# Binding a strand edge on a FabA-like domain protein

An exposed β-strand offers a partner backbone hydrogen bonds, but water can satisfy the same groups. A binder must replace that water while fitting its side chains to the mixed polar and nonpolar surface alongside. Here the target is a FabA-like domain protein from Capnocytophaga, and its partner is a 66-residue minibinder. All structures and outcomes are computed predictions, not laboratory measurements.

Target sequence: MNIPIQQYLPHRAPMQMVDTITNISSTHVVTEFTISSSCIFIAKGVFAEIGLIENMAQTCSAIVGQFIYELHDKPNLIGYISTIKKSEIYELPIEGQTIRTEATLLSQIDTEDYTLCAMKCSTYEQSTFLATAELNLVIKNLSL

Starting binder: GQIVVTLIKFESGDSVIMVMDENGNVKIKAIPKSKIKEFIENGELEEFLKDVPKSEVDFIIKLLLQ

Structure prediction before any mutation:
């Protein structure tokens, strides 16, 4: 399975930090991203921590995005909001590498005003474990 | 195009806000926890988010102050 991320998220160049979804369900998503030399988060050939965290946030957001995009209308979305918790970054990838990020929905809490999704992420380059984090994704209430 | 706003809050309380405007121009602001209230009160946040609808700006302020 190779779904272009643009089908599920509003992010475009230069803010798009995910290329494709290689696996997706209601609770799990796997993405790939090839780090080009033109990426806005490259510093001296290294993909910066903030870029890696944005890749994780976009990956997590795709679990929600799959349901929004099925609603037919493509609204002018303001974006997605993430709180990063328990992050550990062991190694930053470099330009030219392809990273794989896996995310799992841990819990979902719906409130009157917004939905909170707790997510667990891990990022790899080939067999090398690069980073892990827990994220809280906050979405203004779309009644998902 | 679309306007995209990303807010990332770290466990430290520090935040990063990133905005892509309708033309694809990107601006990024890092806000240390100790400066969040000042950034809001002196109008810097509103200026940074001037292309963002007011209701979304209010929501971002709520999240920054949590």
């Amino acid at each position: 399975m190779n779904i272009p991320i643009q089908q599920y998220l509003p992010h475009r160049a230069p803010m798009q930090m995910v290329d494709t979804i290689t696996n997706i369900s209601s609770t799990h998503v796997v993405t790939e991203f090839t780090i080009s030399s033109s990426c806005i988060f490259i510093a001296k050939g290294v993909f910066a921590e903030i870029g890696l965290i944005e890749n994780m946030a976009q990956t997590c957001s795709a679990i929600v995005g799959q349901f929004i995009y099925e609603l037919h209308d493509k609204p002018n979305l303001i974006g997605y909001i993430s709180t990063i918790k328990k992050s550990e970054i062991y190694e930053l990838p470099i330009e030219g590498q392809t990273i794989r990020t896996e995310a799992t929905l841990l819990s979902q809490i719906d409130t009157e005003d917004y939905t909170l999704c707790a997510m667990k992420c891990s990022t790899y380059e080939q067999s090398t474990f690069l980073a892990t984090a827990e994220l809280n994704l906050v979405i203004k209430n779309l009644s998902l | 195009g679309q306007i995209v706003v990303t807010l990332i809050k770290f466990e430290s309380g520090d935040s990063v806000i990133m905005v892509m405007d309708e033309n694809g121009n990107v601006k990024i602001k890092a806000i240390p926890k100790s400066k969040i209230k000042e950034f809001i009160e002196n109008g810097e946040l509103e200026e940074f988010l001037k292309d963002v609808p007011k209701s979304e700006v209010d929501f971002i302020i709520k999240l920054l102050l949590q």

In the starting model, binder strand 1 pairs with the target strand between I78 and I84. Binder strands 2 and 3 cover target M15, F41 and I50, while helix 3 rests against target I81, Y114, V138 and K140. Every mutation is in the binder, and each mutant is built from and compared with the incumbent, the best design so far.

## The paired strand and its flanks

K9T+F59W alters a strand 1 lysine that touches target T83 and pairs with the backbone of S82 and I84, along with a helix 3 phenylalanine lying against target I81, Y114, V138 and K140. Predicted engagement remains about steady. Binder T9 keeps only the bond to target I84, W59 loses target I81, and V5 loses its backbone pairing. These losses do not explain the even result, and the starting design stays the incumbent.

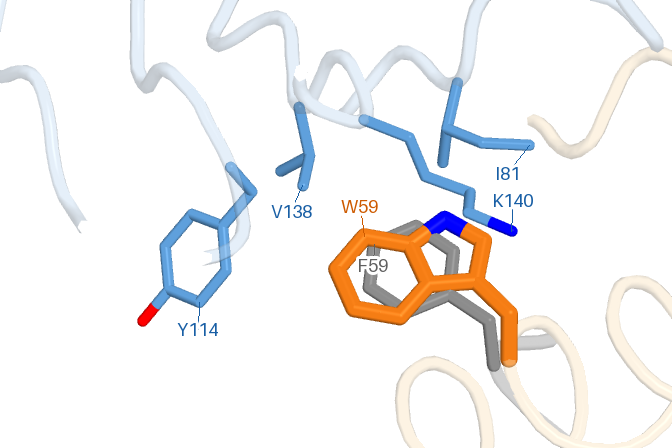
F59W is shown with the old side chain in gray, the new one in orange, and target I81, Y114, V138 and K140 in blue. The close-ups each come from a single predicted structure, whose polar contacts are dashed; the text goes by what most predictions agree on, which may be fewer bonds.

V4W enlarges a strand 1 valine that sits against target P10 and H11. The predicted effect on binding is unfavorable. The tryptophan keeps both partners, reaches target Y80 and hydrogen-bonds to H11. Its bulk may carry a cost that these added contacts do not reveal.

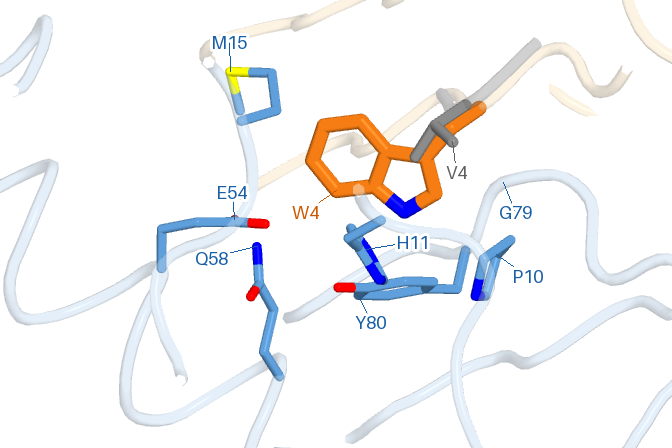
V4W is shown with target P10, H11 and Y80.

V5D+I8F changes two strand 1 residues: V5 touches target I78 and pairs with the backbone of I78 and Y80, while I8 lies against target I53 and I84. With both in place, the binder is predicted to underperform the incumbent by a wide margin. No reliable bound arrangement emerges. Burying a carboxylate or crowding the isoleucine's site with a ring could each be responsible.

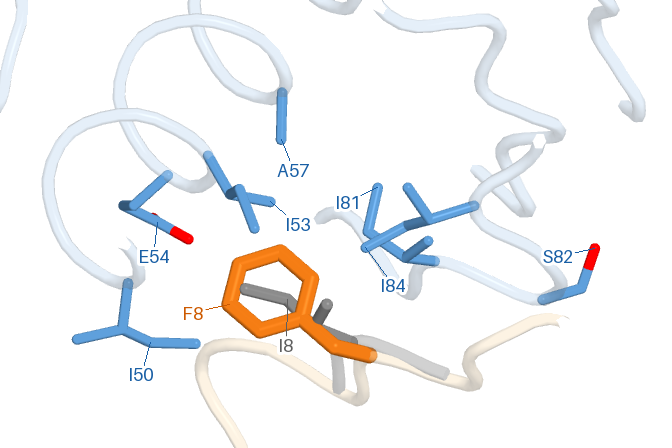
I8F is shown among target I50, I53 and I84.

M20W+V26K replaces a strand 2 methionine touching target R12 and M15 and a strand 3 valine touching target P14 and M15. In the prediction, this mutant looks like a large step backward. The binder cannot be placed with confidence. Added bulk, a charge on a nonpolar patch, or both may be the cause.

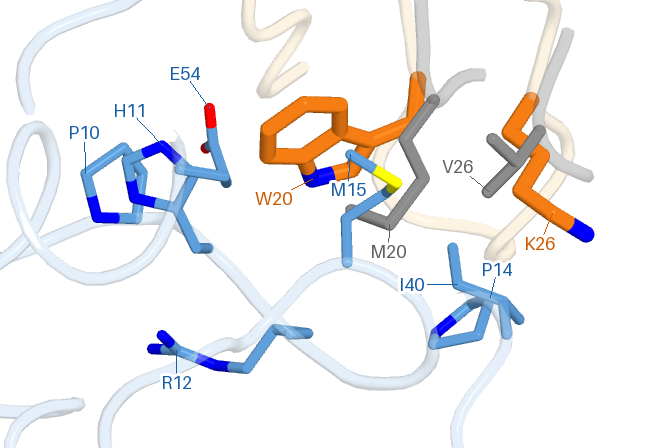
M20W+V26K is shown near target R12, P14 and M15.

V5L+K9Y changes two backbone-paired residues of strand 1, whose side chains meet target I78 and T83, respectively. Engagement is predicted to fade. Both keep their pairing and Y9 still touches target T83, but binder L5 and E56 no longer rest against target I78. Poorer coverage there may contribute, although neither mutation is tested alone.

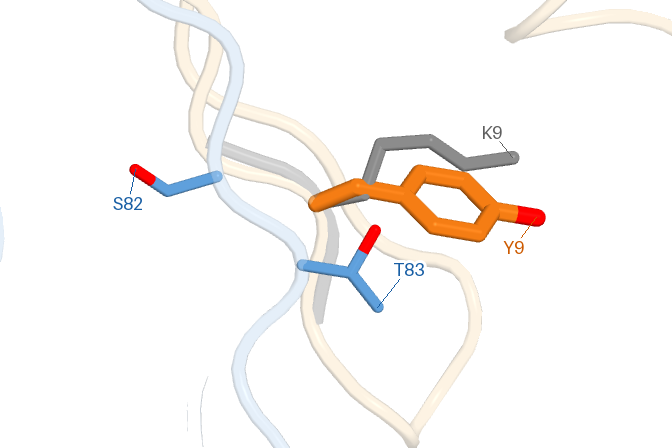
K9Y is shown beside target S82 and T83.

I8S puts a small polar residue in place of the strand 1 isoleucine that meets target I53 and I84. The computed effect on binding is strongly unfavorable. This single change leaves no dependable model of the complex, suggesting that nonpolar contact at binder position 8 anchors the paired strand.

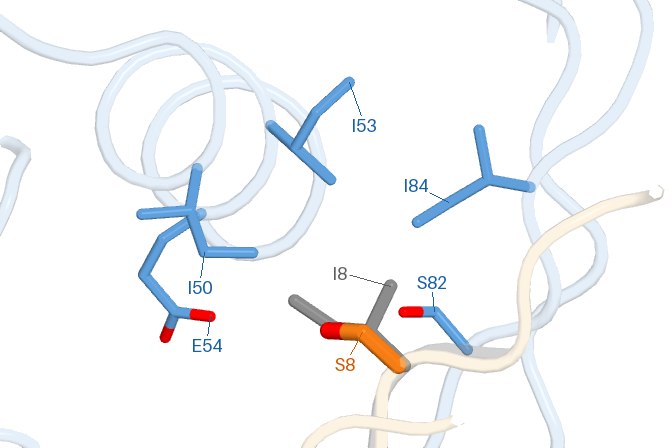
I8S is shown with target I50, I53 and I84.

L7I+E11D changes a strand 1 leucine that touches target I81 and pairs with S82, and a loop glutamate that touches target K85 and bonds to the backbone of I84 and K86. With these in place, the binder roughly matches the incumbent in predicted binding. Binder I7 adds a backbone bond to target Y80, whereas D11 retains only target K85. Gains and losses may cancel, and neither mutation is kept.

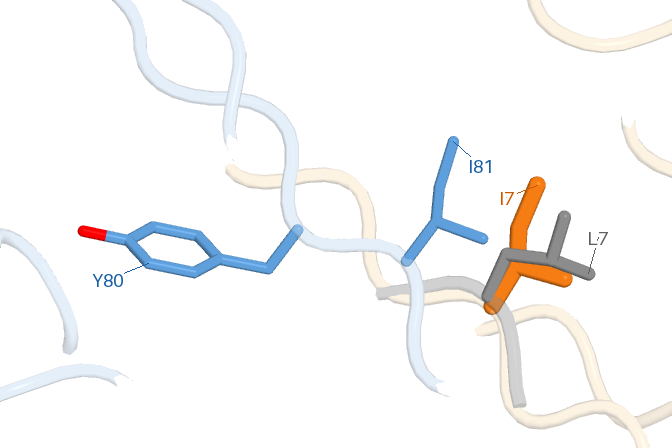
L7I is shown next to target Y80 and I81.

## The sheet face and its periphery

F10W+M20Q replaces the strand 1 phenylalanine lying on target I53 and I84 and the strand 2 methionine beside target R12 and M15. As modelled, this mutant looks like an improvement, and it becomes the incumbent. Binder W10 touches target I50 and I84, while Q20 keeps target M15 and hydrogen-bonds to the backbone of R12 and A13. An amide plausibly suits this loop's exposed polar groups, but the gain cannot be assigned to either mutation alone.

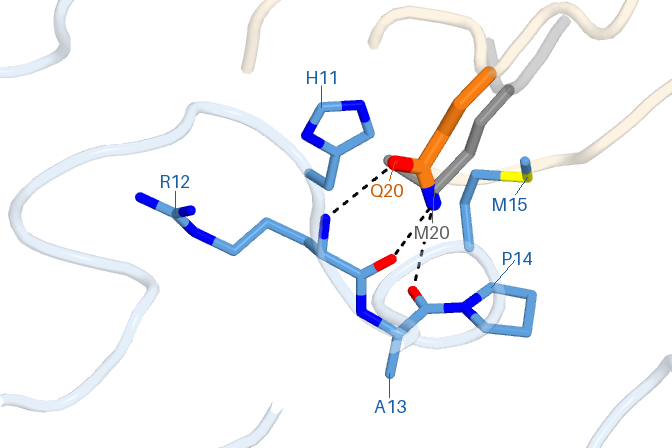
M20Q is shown alongside target R12, A13 and M15.

E38D shortens an acidic residue in helix 1 that has no lasting contact with the target. Predicted engagement is essentially unchanged. The aspartate also stays off the interface, which probably accounts for the result, and it is not carried forward.

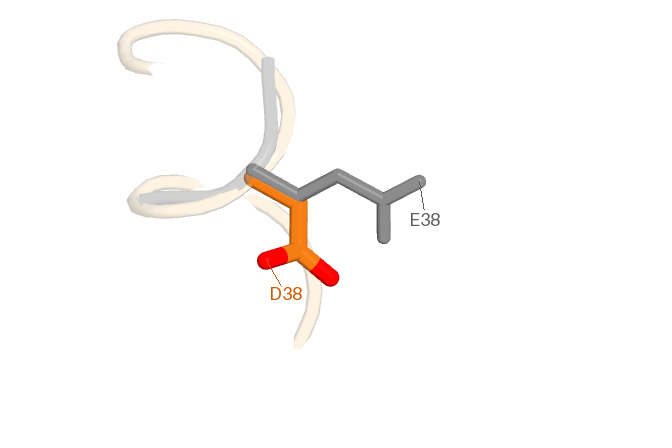
E38D is shown with no target residue close enough to draw.

I31V trims a strand 3 residue that likewise lacks a regular target partner. The expected effect on binding is neutral. The valine gains no partner, so the missing carbon seems to matter little. The incumbent stands.

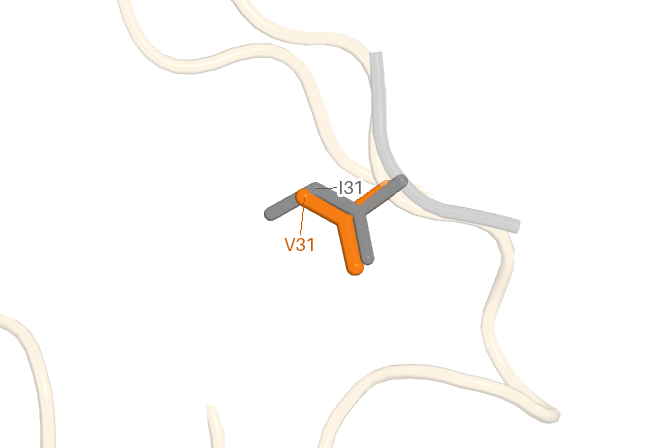
I31V is shown without any target residue in drawing range.

Q20L removes the strand 2 amide that bonds to the backbone of target R12 and A13, beside M15. With leucine in place, the binder is predicted to underperform the incumbent. Contact with target M15 survives, but the loop hydrogen bonds vanish and binder K9 loses its pairing with target S82. New contacts elsewhere apparently do not compensate, which supports a polar role for position 20.

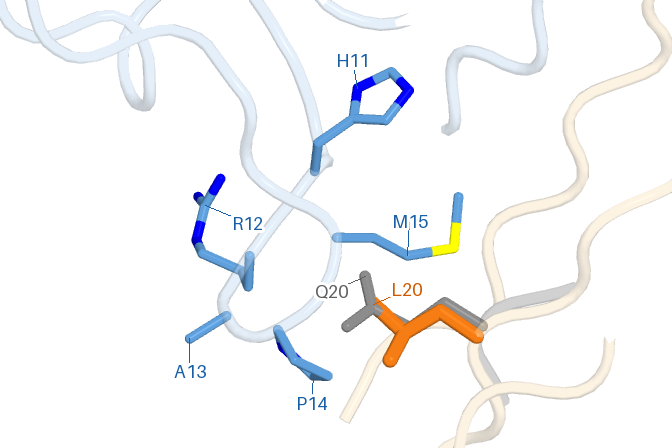
Q20L is shown near target R12, A13 and M15.

## Side chains along strand 1

L7Y introduces a ring where the incumbent's leucine touches target I81 and pairs with the backbone of Y80 and S82. The modelled mutant looks like a major setback. The tyrosine still meets target I81 but loses its backbone bonds, suggesting that a large ring here disturbs the alignment of the strands.

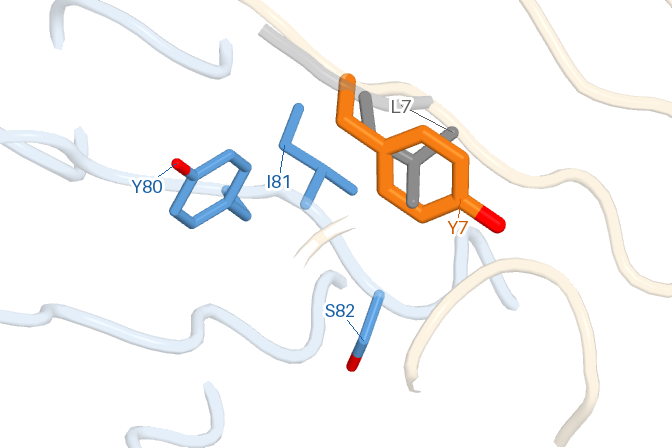
L7Y is shown against target Y80, I81 and S82.

I8E+K9H changes the isoleucine on target I53 and I84 and the lysine paired with target S82 and I84. Engagement is expected to weaken. Binder H9 preserves the pairing, and E8 keeps both nonpolar partners and bonds to the backbone of target E54. However, its carboxylate lies near that residue's own negative charge. Repulsion and the cost of burying an acid are plausible causes, though the histidine may contribute.

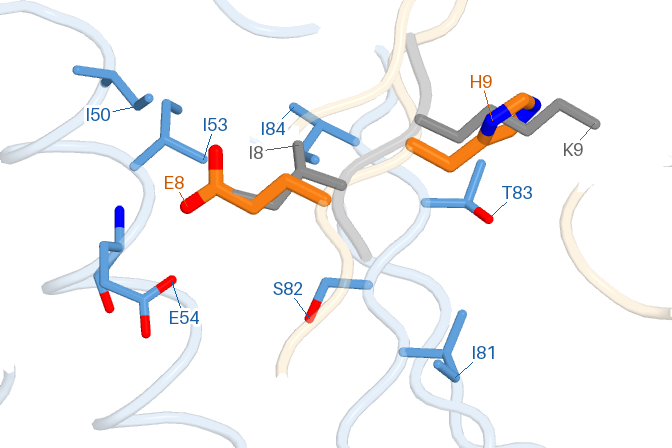
I8E+K9H is shown with target I53, E54, T83 and I84.

V4S substitutes a small hydroxyl-bearing side chain for the valine against target P10 and H11. The predicted effect is unfavorable for binding. The serine only grazes target H11 and I78. Since tryptophan also fares worse, this site appears to prefer a nonpolar group of modest size.

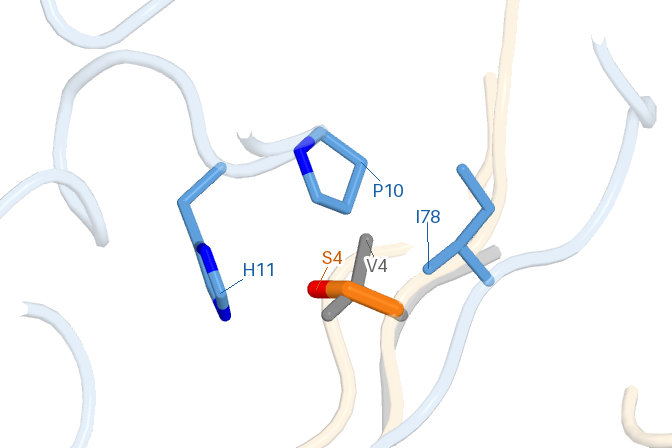
V4S is shown beside target P10, H11 and I78.

L7F+M18F replaces the backbone-paired leucine on target I81 and a strand 2 methionine touching target M15, F41 and I50. With both rings in place, predicted binding falls far below the incumbent's. Binder F7 loses the backbone bond to target Y80, while F18 keeps its partners and adds target E54. The resemblance to L7Y points toward position 7, but crowding at position 18 cannot be excluded.

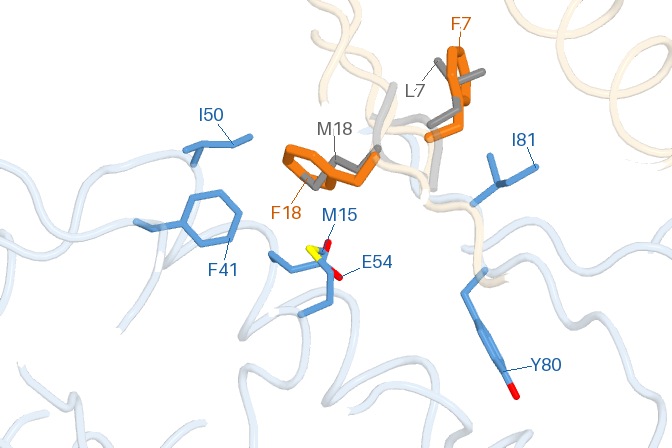
L7F+M18F is shown among target M15, F41, I50, Y80 and I81.

## The margins of the interface

W10Y reduces the aromatic residue near the end of strand 1, where tryptophan touches target I50 and I84. In the prediction this mutant looks like an improvement, and it becomes the incumbent. The tyrosine retains only target I84. Elsewhere, binder I3 gains a backbone bond to target N76, Q20 settles against target R12, and F59 loses target Y114. The local contacts do not explain the gain, though a smaller ring may let the sheet seat better.

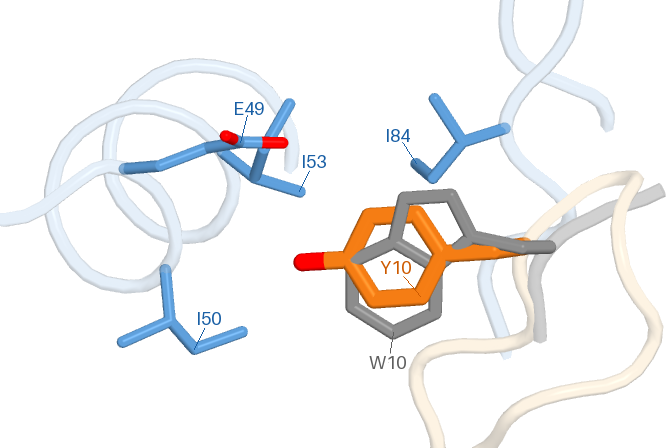
W10Y is shown with target I50, I53 and I84.

K50P replaces a loop lysine that makes no persistent contact with the target. Engagement is predicted to intensify, and the mutation is kept. The proline also stays off the target, while binder F59 regains target Y114 and Q2 loses contact with target N76. Proline restricts the backbone and may steady the loop before helix 3, but the contacts give no direct explanation.

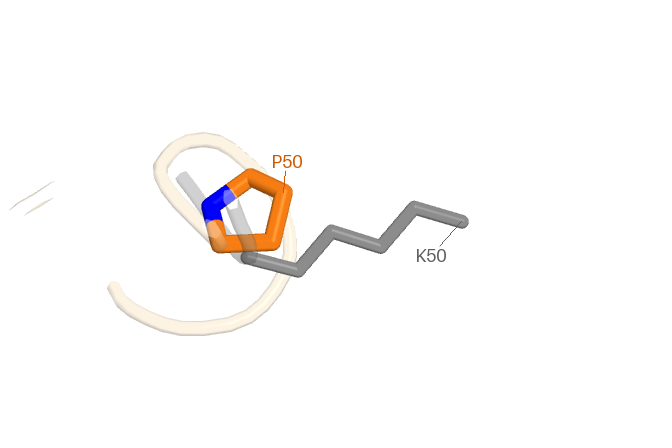
K50P is shown with no target residue near enough to include.

## What the target wants from a binder

The best design overall carries F10Y+M20Q+K50P. Its predicted binding is far better than that of the starting design, and its interface is modelled with confidence.

Final binder: GQIVVTLIKYESGDSVIMVQDENGNVKIKAIPKSKIKEFIENGELEEFLPDVPKSEVDFIIKLLLQ

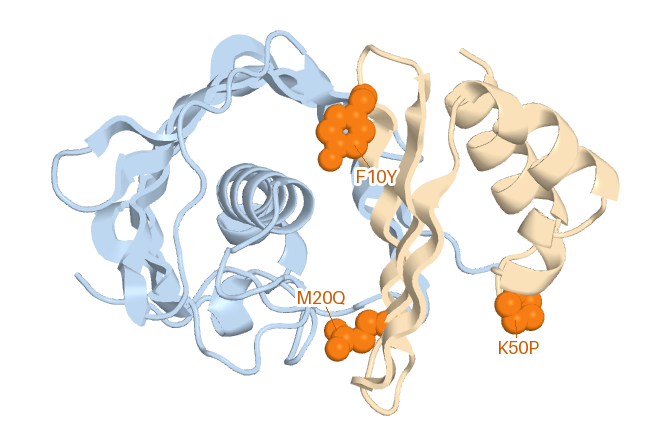
The final complex is shown with the target in pale blue, the binder in pale orange, and side chains that differ from the start as orange spheres.

The predictions favor a binder strand paired with the target backbone from N76 to I84 and supported by aliphatic side chains: valine at binder position 4, leucine or isoleucine at 7, and especially isoleucine at 8, against target I50, I53 and I84. At position 10 they prefer tyrosine to tryptophan. At position 20 they prefer glutamine, which reaches the backbone of target R12 and A13, to leucine. Proline is favored at loop position 50, outside the contact surface. Binder M18, V26 and F59 supply nonpolar contacts on the flanks, although none is changed in isolation.

The predictions disfavor serine at binder positions 4 and 8, tryptophan at 4, and aromatic rings at 7. Less certainly, because the evidence comes from paired mutations, they also argue against charges at 5, 8 and 26 and bulky rings at 8 and 20.